Designing a Minibinder for a Collinsella HPr Domain Protein

The binder covers a largely helical surface of an HPr domain-containing protein from Collinsella. Valines, methionines and a leucine make the patch oily, while arginines and a loop aspartate add charge.

Target sequence: MLAACRAMGRGRAVELRRCRVVITFSHTITTPQGLHARPVVVICRAVLDHLSSVSVQLGERGASGSDMVGLMGLDGRGGDTLTFTIDGPDEHEVATEIRAICTQML

Starting design, an 83-residue minibinder: SRKAELILEILDQLEEEAPKDKPKAKFMINYLQDKVLNNDLSDSRLEAVVKTIAALMNWMKEDGIVLSDKAKNKFREVVGEFQ

Co-folded model of the target and the binder:
Amino acid sequence: MLAACRAMGRGRAVELRRCRVVITFSHTITTPQGLHARPVVVICRAVLDHLSSVSVQLGERGASGSDMVGLMGLDGRGGDTLTFTIDGPDEHEVATEIRAICTQML
Amino acid sequence: SRKAELILEILDQLEEEAPKDKPKAKFMINYLQDKVLNNDLSDSRLEAVVKTIAALMNWMKEDGIVLSDKAKNKFREVVGEFQ
Repeated sequence: MLAACRAMGRGRAVELRRCRVVITFSHTITTPQGLHARPVVVICRAVLDHLSSVSVQLGERGASGSDMVGLMGLDGRGGDTLTFTIDGPDEHEVATEIRAICTQML
Repeated sequence: SRKAELILEILDQLEEEAPKDKPKAKFMINYLQDKVLNNDLSDSRLEAVVKTIAALMNWMKEDGIVLSDKAKNKFREVVGEFQ
């Protein structure tokens, strides 16, 4: 029981949900087209097909991974760094897919 | 609203013109239709939808889709509603 909460540092031992660890990683855009319609659609479909929440940050601007209009509005360009935060029961699967999308299209 | 109605008209036209073998374009169109139909979006969010439609239209052209004059005229009407 108590060991499941240690991933959060000083979380209370009796509530496993409070101890959930999220996945965070960054990707620096290398393509001249940047975060355009094609990768945005692929990311949004991946997020909507899964149970986890995804947040995407570019500097101080952010959007939900399920918000196609918000993702387009980030205006990510070559050299910009996107930070993904993924939280949910299938977060590892979603992270794997988003990493692949980033490598193949961004 | 007038803005939402015009946005739905261009989306319907684009859906009609999208080739059936382009499921990502259809997904994007249906996503935007759902957002506009099922949410009470602010004018600023509707303007962001219009910008997203412009990106969709450019993507369709890059894929070799020749958009009709009807679609182009409907898009100009939408843009004109936002100035």

Structures and binding changes here are computed, not measured, and reflect how a structure prediction model rates each variant's interface.

Initially, K24, F27, M28 and Y31 on binder helix 2 lie across target V41, V42, C44, R45, L48 and M68. Binder helix 3 contributes R45, W59 and D63, so both chains have an R45. Mutations always refer to the binder. Each mutant is built on the running best, initially the starting design, and its mutations carry forward only if it improves on that design.

Mutant 1. Once F27M and Y31F are introduced, the design becomes a much weaker predicted binder. F27 rests against target V41, R45, L48 and M68. Y31 touches target C44, L48 and M68 and hydrogen-bonds to the backbone of S66 and M68. The mutant has no reliable modeled placement. Losing either the first ring or the tyrosine hydroxyl could be responsible.

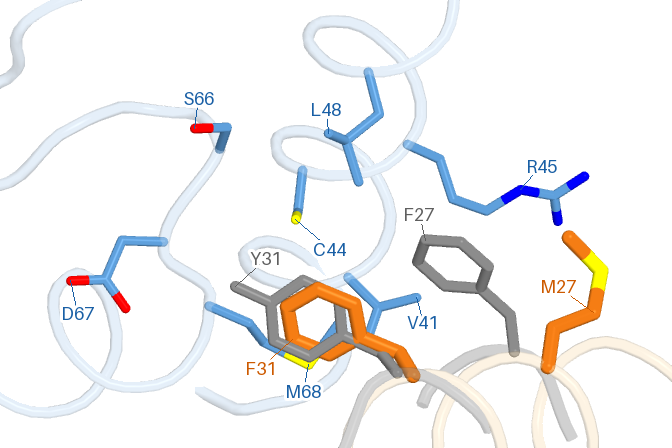
Y31F and F27M are overlaid on the earlier pose near target V41, L48, S66 and M68, with old side chains gray, new ones orange and target residues blue. Throughout, dashed lines are the polar contacts of just the one model drawn; a bond that most other predictions lack is treated as absent in the text.

Mutant 2. The V78T variant's predicted binding underperforms the running best, and its docking is uncertain. V78, on helix 4, has no consistent target contact, so contacts cannot explain this. A polar hydroxyl might disturb the binder's own packing.

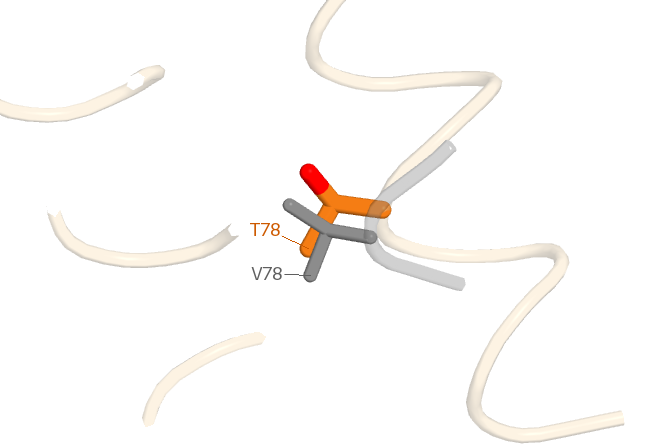
V78T is shown with no target residue close enough to draw.

Mutant 3. The F27W and A55M variant is compared with the running best, and its computed binding is judged far worse. F27 already sits against the target's oily patch, while A55, on helix 3, grazes target A37 and M72. Both replacements are larger and may crowd the interface, though no dependable pose emerges to confirm this.

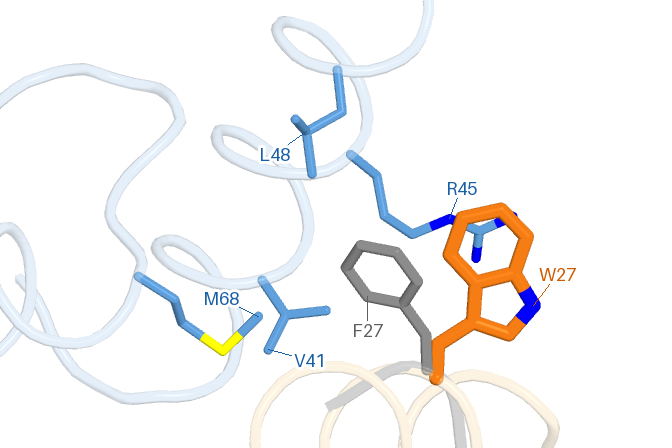
F27W is overlaid on the earlier pose beside target V41, R45, L48 and M68.

Mutant 4. What is modeled here is L32V with D63Y, and it appears to impair binding severely. L32, on helix 2, only brushes target V69, whereas D63 forms a salt bridge with target R38. Neutral tyrosine cannot keep that pairing, and valine suits helices less than leucine. The model cannot place this mutant with assurance.

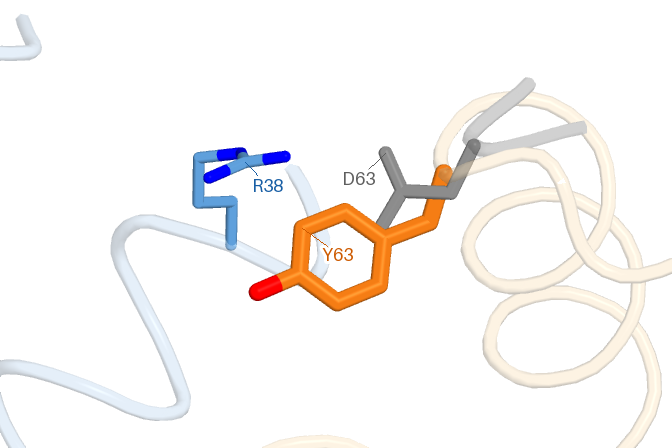
D63Y is overlaid on the earlier pose beside target R38.

Mutant 5. Introducing F27H and M28L is expected to lower binding sharply, leaving the pose unresolved. M28 lies on target V41 and M68, both shared with F27. Histidine brings polarity to this greasy spot, and branched leucine is less adaptable than methionine. Either could spoil the fit.

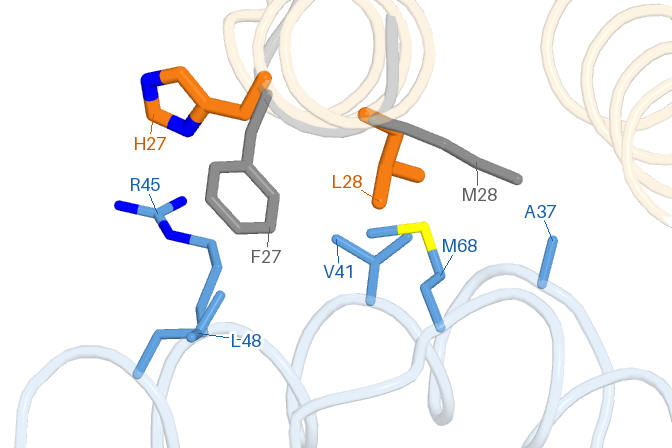
M28L and F27H are overlaid on the earlier pose near target A37, V41, R45, L48 and M68.

Mutant 6. With Y31Q introduced, the design becomes a weaker predicted binder, with no trustworthy pose. Glutamine can hydrogen-bond but lacks the broad ring that covers target C44, L48 and M68. Polarity alone seems insufficient here.

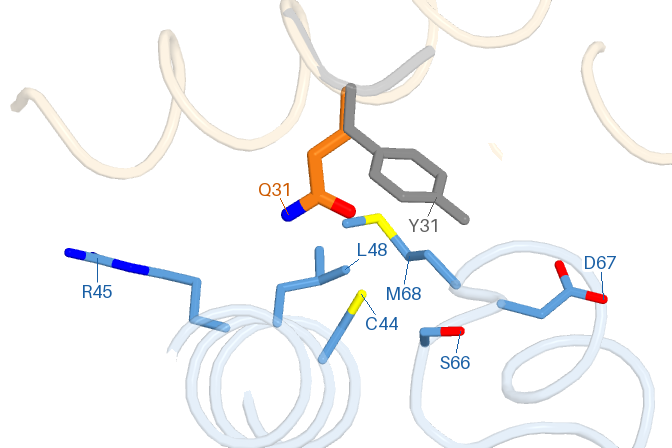
Y31Q is overlaid on the earlier pose near target C44, L48, S66 and M68.

Mutant 7. Modeled binding of the R45K and D69E variant falls short of the running best, and its placement is unclear. Binder R45 pairs with target D67 and leans on V69, while binder D69, on helix 4, has no regular target partner. Both charges are preserved, so arginine's flat, multiply hydrogen-bonding tip may matter, although D69E could also contribute.

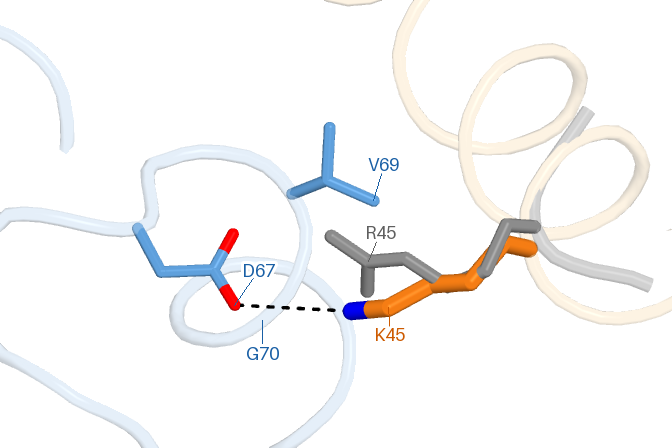
R45K is shown beside target D67, V69 and G70.

Mutant 8. The V49S and A55V variant is set against the running best, and its predicted binding is judged much worse. On helix 3, V49 skims target V69, and A55 skims target A37 and M72. No firm pose results. Serine may give up useful oily surface, or valine may be too bulky for alanine's place.

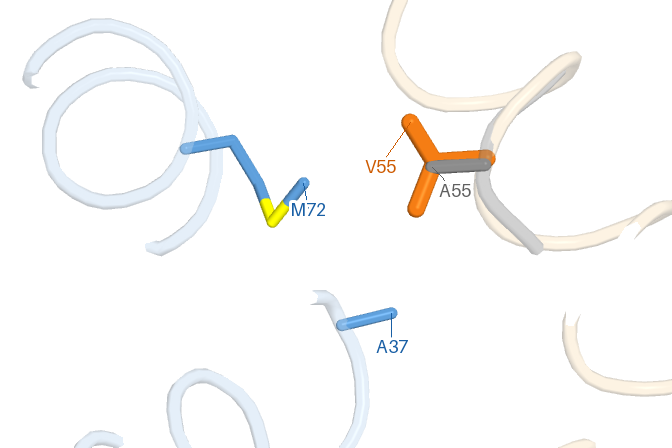
A55V is overlaid on the earlier pose beside target A37 and M72.

Mutant 9. The model next takes Y31F with W59F, which appears to impair binding and leaves the docking in doubt. Y31 loses the hydroxyl available to the target backbone at S66 and M68. W59, which covers target A37, R38 and V41, becomes a smaller ring. Aromatic character alone apparently falls short at one or both positions.

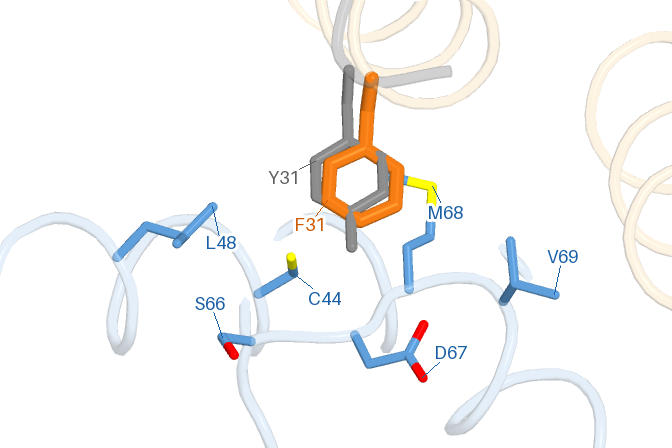
Y31F is shown near target C44, L48, S66 and M68.

Mutant 10. Introducing V49P and T52R is predicted to lower binding greatly. Both original residues lightly touch target V69, and T52 also reaches target M72. Proline tends to break a helix, and arginine puts a long, charged chain against oily neighbors. Either might explain why no convincing complex forms in the model.

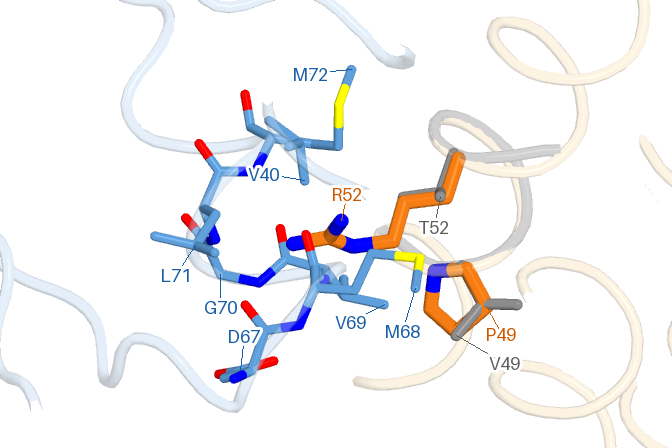
T52R and V49P are overlaid on the earlier pose near target D67, V69 and M72.

Mutant 11. Once W59F is introduced alone, the design becomes a weaker predicted binder. Phenylalanine keeps target A37 and R38 but no longer reaches V41, and binder Y31 loses contact with target C44. Tryptophan's larger ring system probably spans the site better and helps seat the rest of the binder.

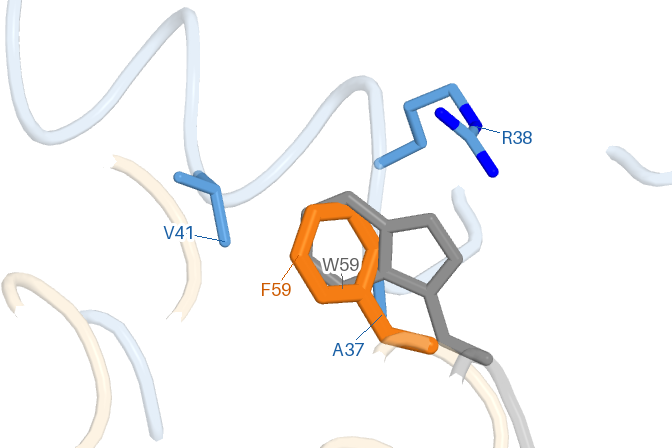
W59F is shown beside target A37, R38 and V41.

Mutant 12. The L32T and A48V variant's computed binding greatly underperforms the running best, with no settled pose. L32 on helix 2 and A48 on helix 3 each just reach target V69, so their contacts explain little. Both replacements branch near the backbone, which may strain the helices.

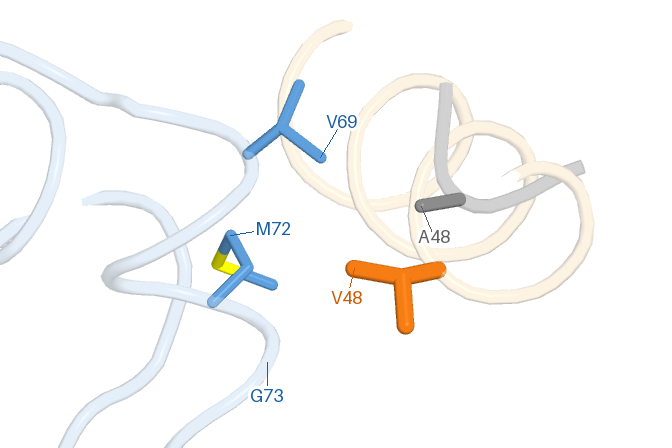
A48V is shown beside target V69, M72 and G73.

Mutant 13. The Y31L variant is weighed against the running best, and its modeled binding is judged far worse. Its position on the target is uncertain. Leucine is oily enough for target L48 and M68 but has neither ring nor hydroxyl. Together with Y31Q, this suggests that the site needs both packing and hydrogen bonding.

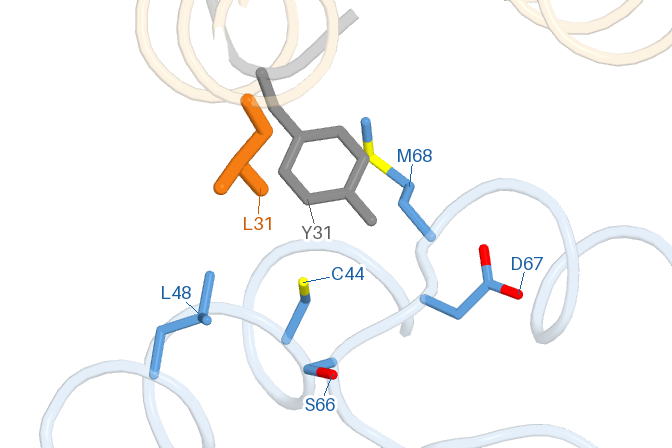
Y31L is shown near target C44, L48, S66 and M68.

Mutant 14. What is modeled in this case is K24E, and it appears to enhance binding greatly. K24 lies against target V41 and V42, while glutamate keeps only V41, so packing does not explain the gain. Target R38 and R45 flank this area, and reversing the charge plausibly turns repulsion into attraction, although no new salt bridge appears. K24E joins the running best.

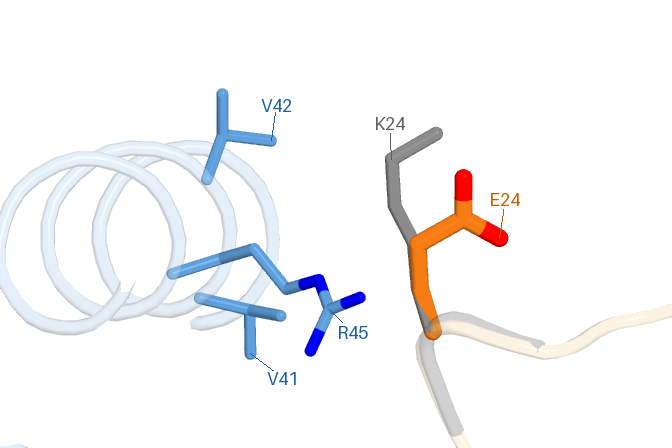
K24E is shown beside target V41, V42 and R45.

Mutant 15. Introducing P23E and W59F is expected to lower binding steeply. P23, on helix 2, has no lasting target contact, and W59 spans target A37, R38 and V41. The smaller ring is a suspect, given mutant 11, but the pose is unreliable and the role of P23E is unclear.

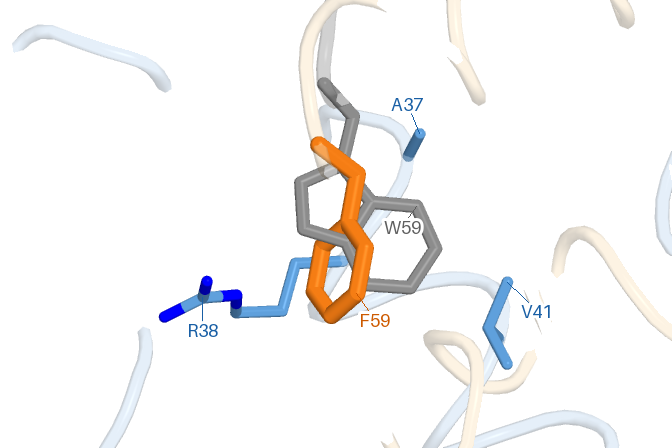
W59F is overlaid on the earlier pose beside target A37, R38 and V41.

Mutant 16. With Y31I and W59V in place, the design becomes a far weaker predicted binder. Isoleucine retains only target M68, losing the backbone hydrogen bonding, and valine merely grazes target A37 and R38. Binder L32 takes up target M68 as F27 leaves it, and binder K35 pairs with target D67 and touches V69. These new contacts apparently cannot replace the large aromatics.

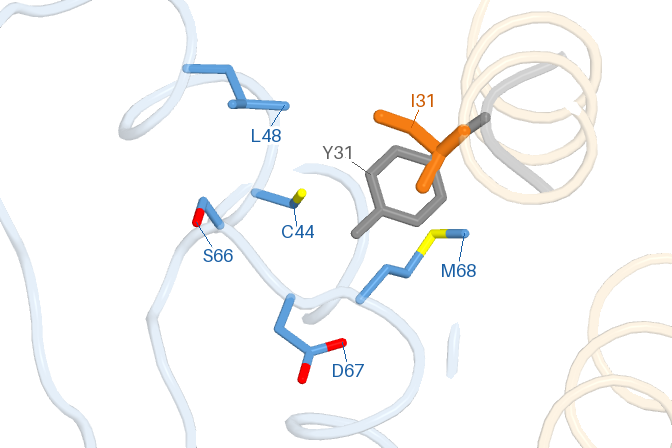
Y31I is shown near target C44, L48, S66 and M68.

Mutant 17. The K20E and P23E variant's predicted binding outperforms the running best. Position 20, in a loop, has no stable target contact before or after, while E23 newly brushes target R45. Binder E24 gains a salt bridge with target R38, and F27 leaves target V41. Added negative charge probably suits these arginines, though neither mutation can be credited alone. Both are carried forward.

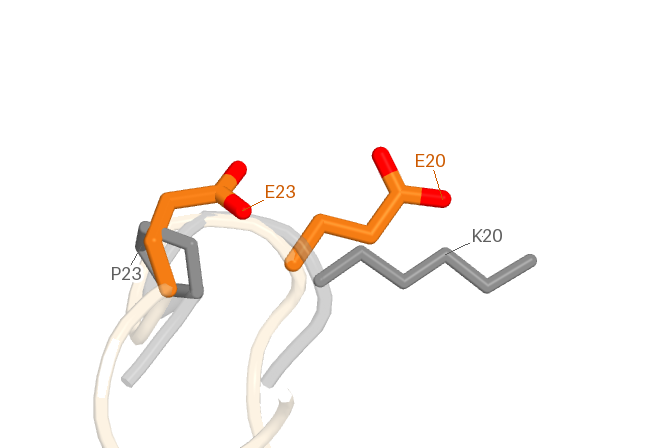
P23E and K20E are shown with no target residue close enough to draw.

Mutant 18. The A48Q and W59F variant is compared with the running best, and its computed binding is judged much worse. Glutamine, like alanine, only skims target V69, and F59 again misses target V41. Binder E23 and D63 gain salt bridges with target R45 and R38, respectively, and F27 reaches target C44. However, binder M28, R45 and T52 lose target A37, V69 and M72, respectively. The lost packing seems to outweigh the added charge pairs.

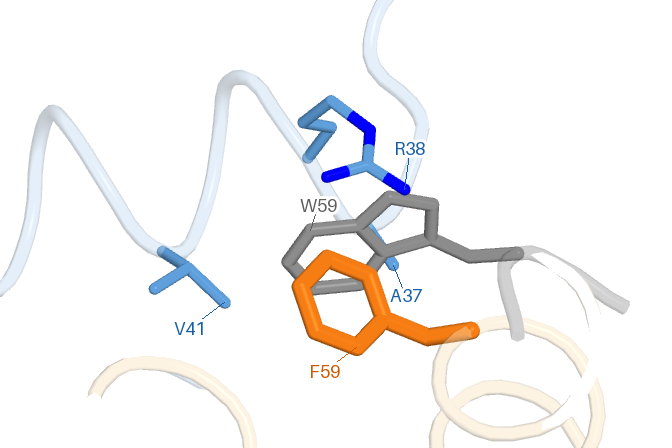
W59F is shown beside target A37, R38 and V41.

Mutant 19. Modeled alone on the current running best, W59F appears to impair binding. F59 again lacks target V41, and binder M28, R45 and T52 lose the same partners as in mutant 18. Binder E24, F27 and T52 pick up target V41, C44 and V69, respectively, apparently without compensating. The decline is milder than in mutant 18, suggesting that A48Q adds a cost there.

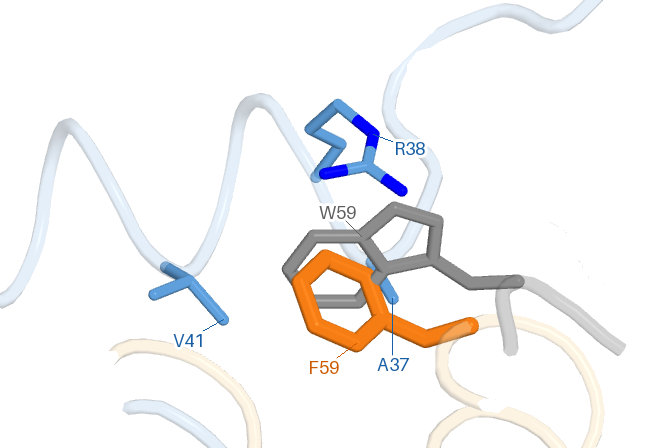
W59F is shown with target A37, R38 and V41.

The best design overall is mutant 17, carrying K20E, P23E and K24E. Its interface is modeled confidently, and its predicted binding far exceeds that of the starting design.

Final sequence: SRKAELILEILDQLEEEAPEDKEEAKFMINYLQDKVLNNDLSDSRLEAVVKTIAALMNWMKEDGIVLSDKAKNKFREVVGEFQ

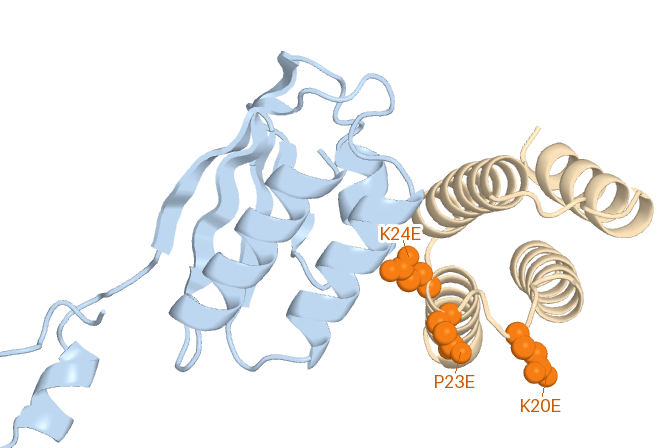
The final complex is shown with the target pale blue, the binder pale orange and side chains that differ from the start as orange spheres.

For this target, the predictions favor large aromatics with acidic residues nearby. Binder position 31 prefers tyrosine, which covers target C44, L48 and M68 and hydrogen-bonds to the backbone of S66 and M68. Position 59 prefers tryptophan, spanning target A37, R38 and V41. Glutamate at 24 pairs with target R38, and glutamates at 20 and 23 help as a pair.

The remaining contacts are worth keeping, though these positions change only in double mutants. Binder F27 and M28 provide oily packing around target M68, binder R45 supplies positive charge for target D67, and compact V49 and T52 meet target V69 and M72. The predictions discourage lysine at 24, smaller side chains at 31 or 59 and, more tentatively, added bulk at 48, 52 or 55. They also warn against assuming that a residue away from the interface, such as binder V78, is free to change.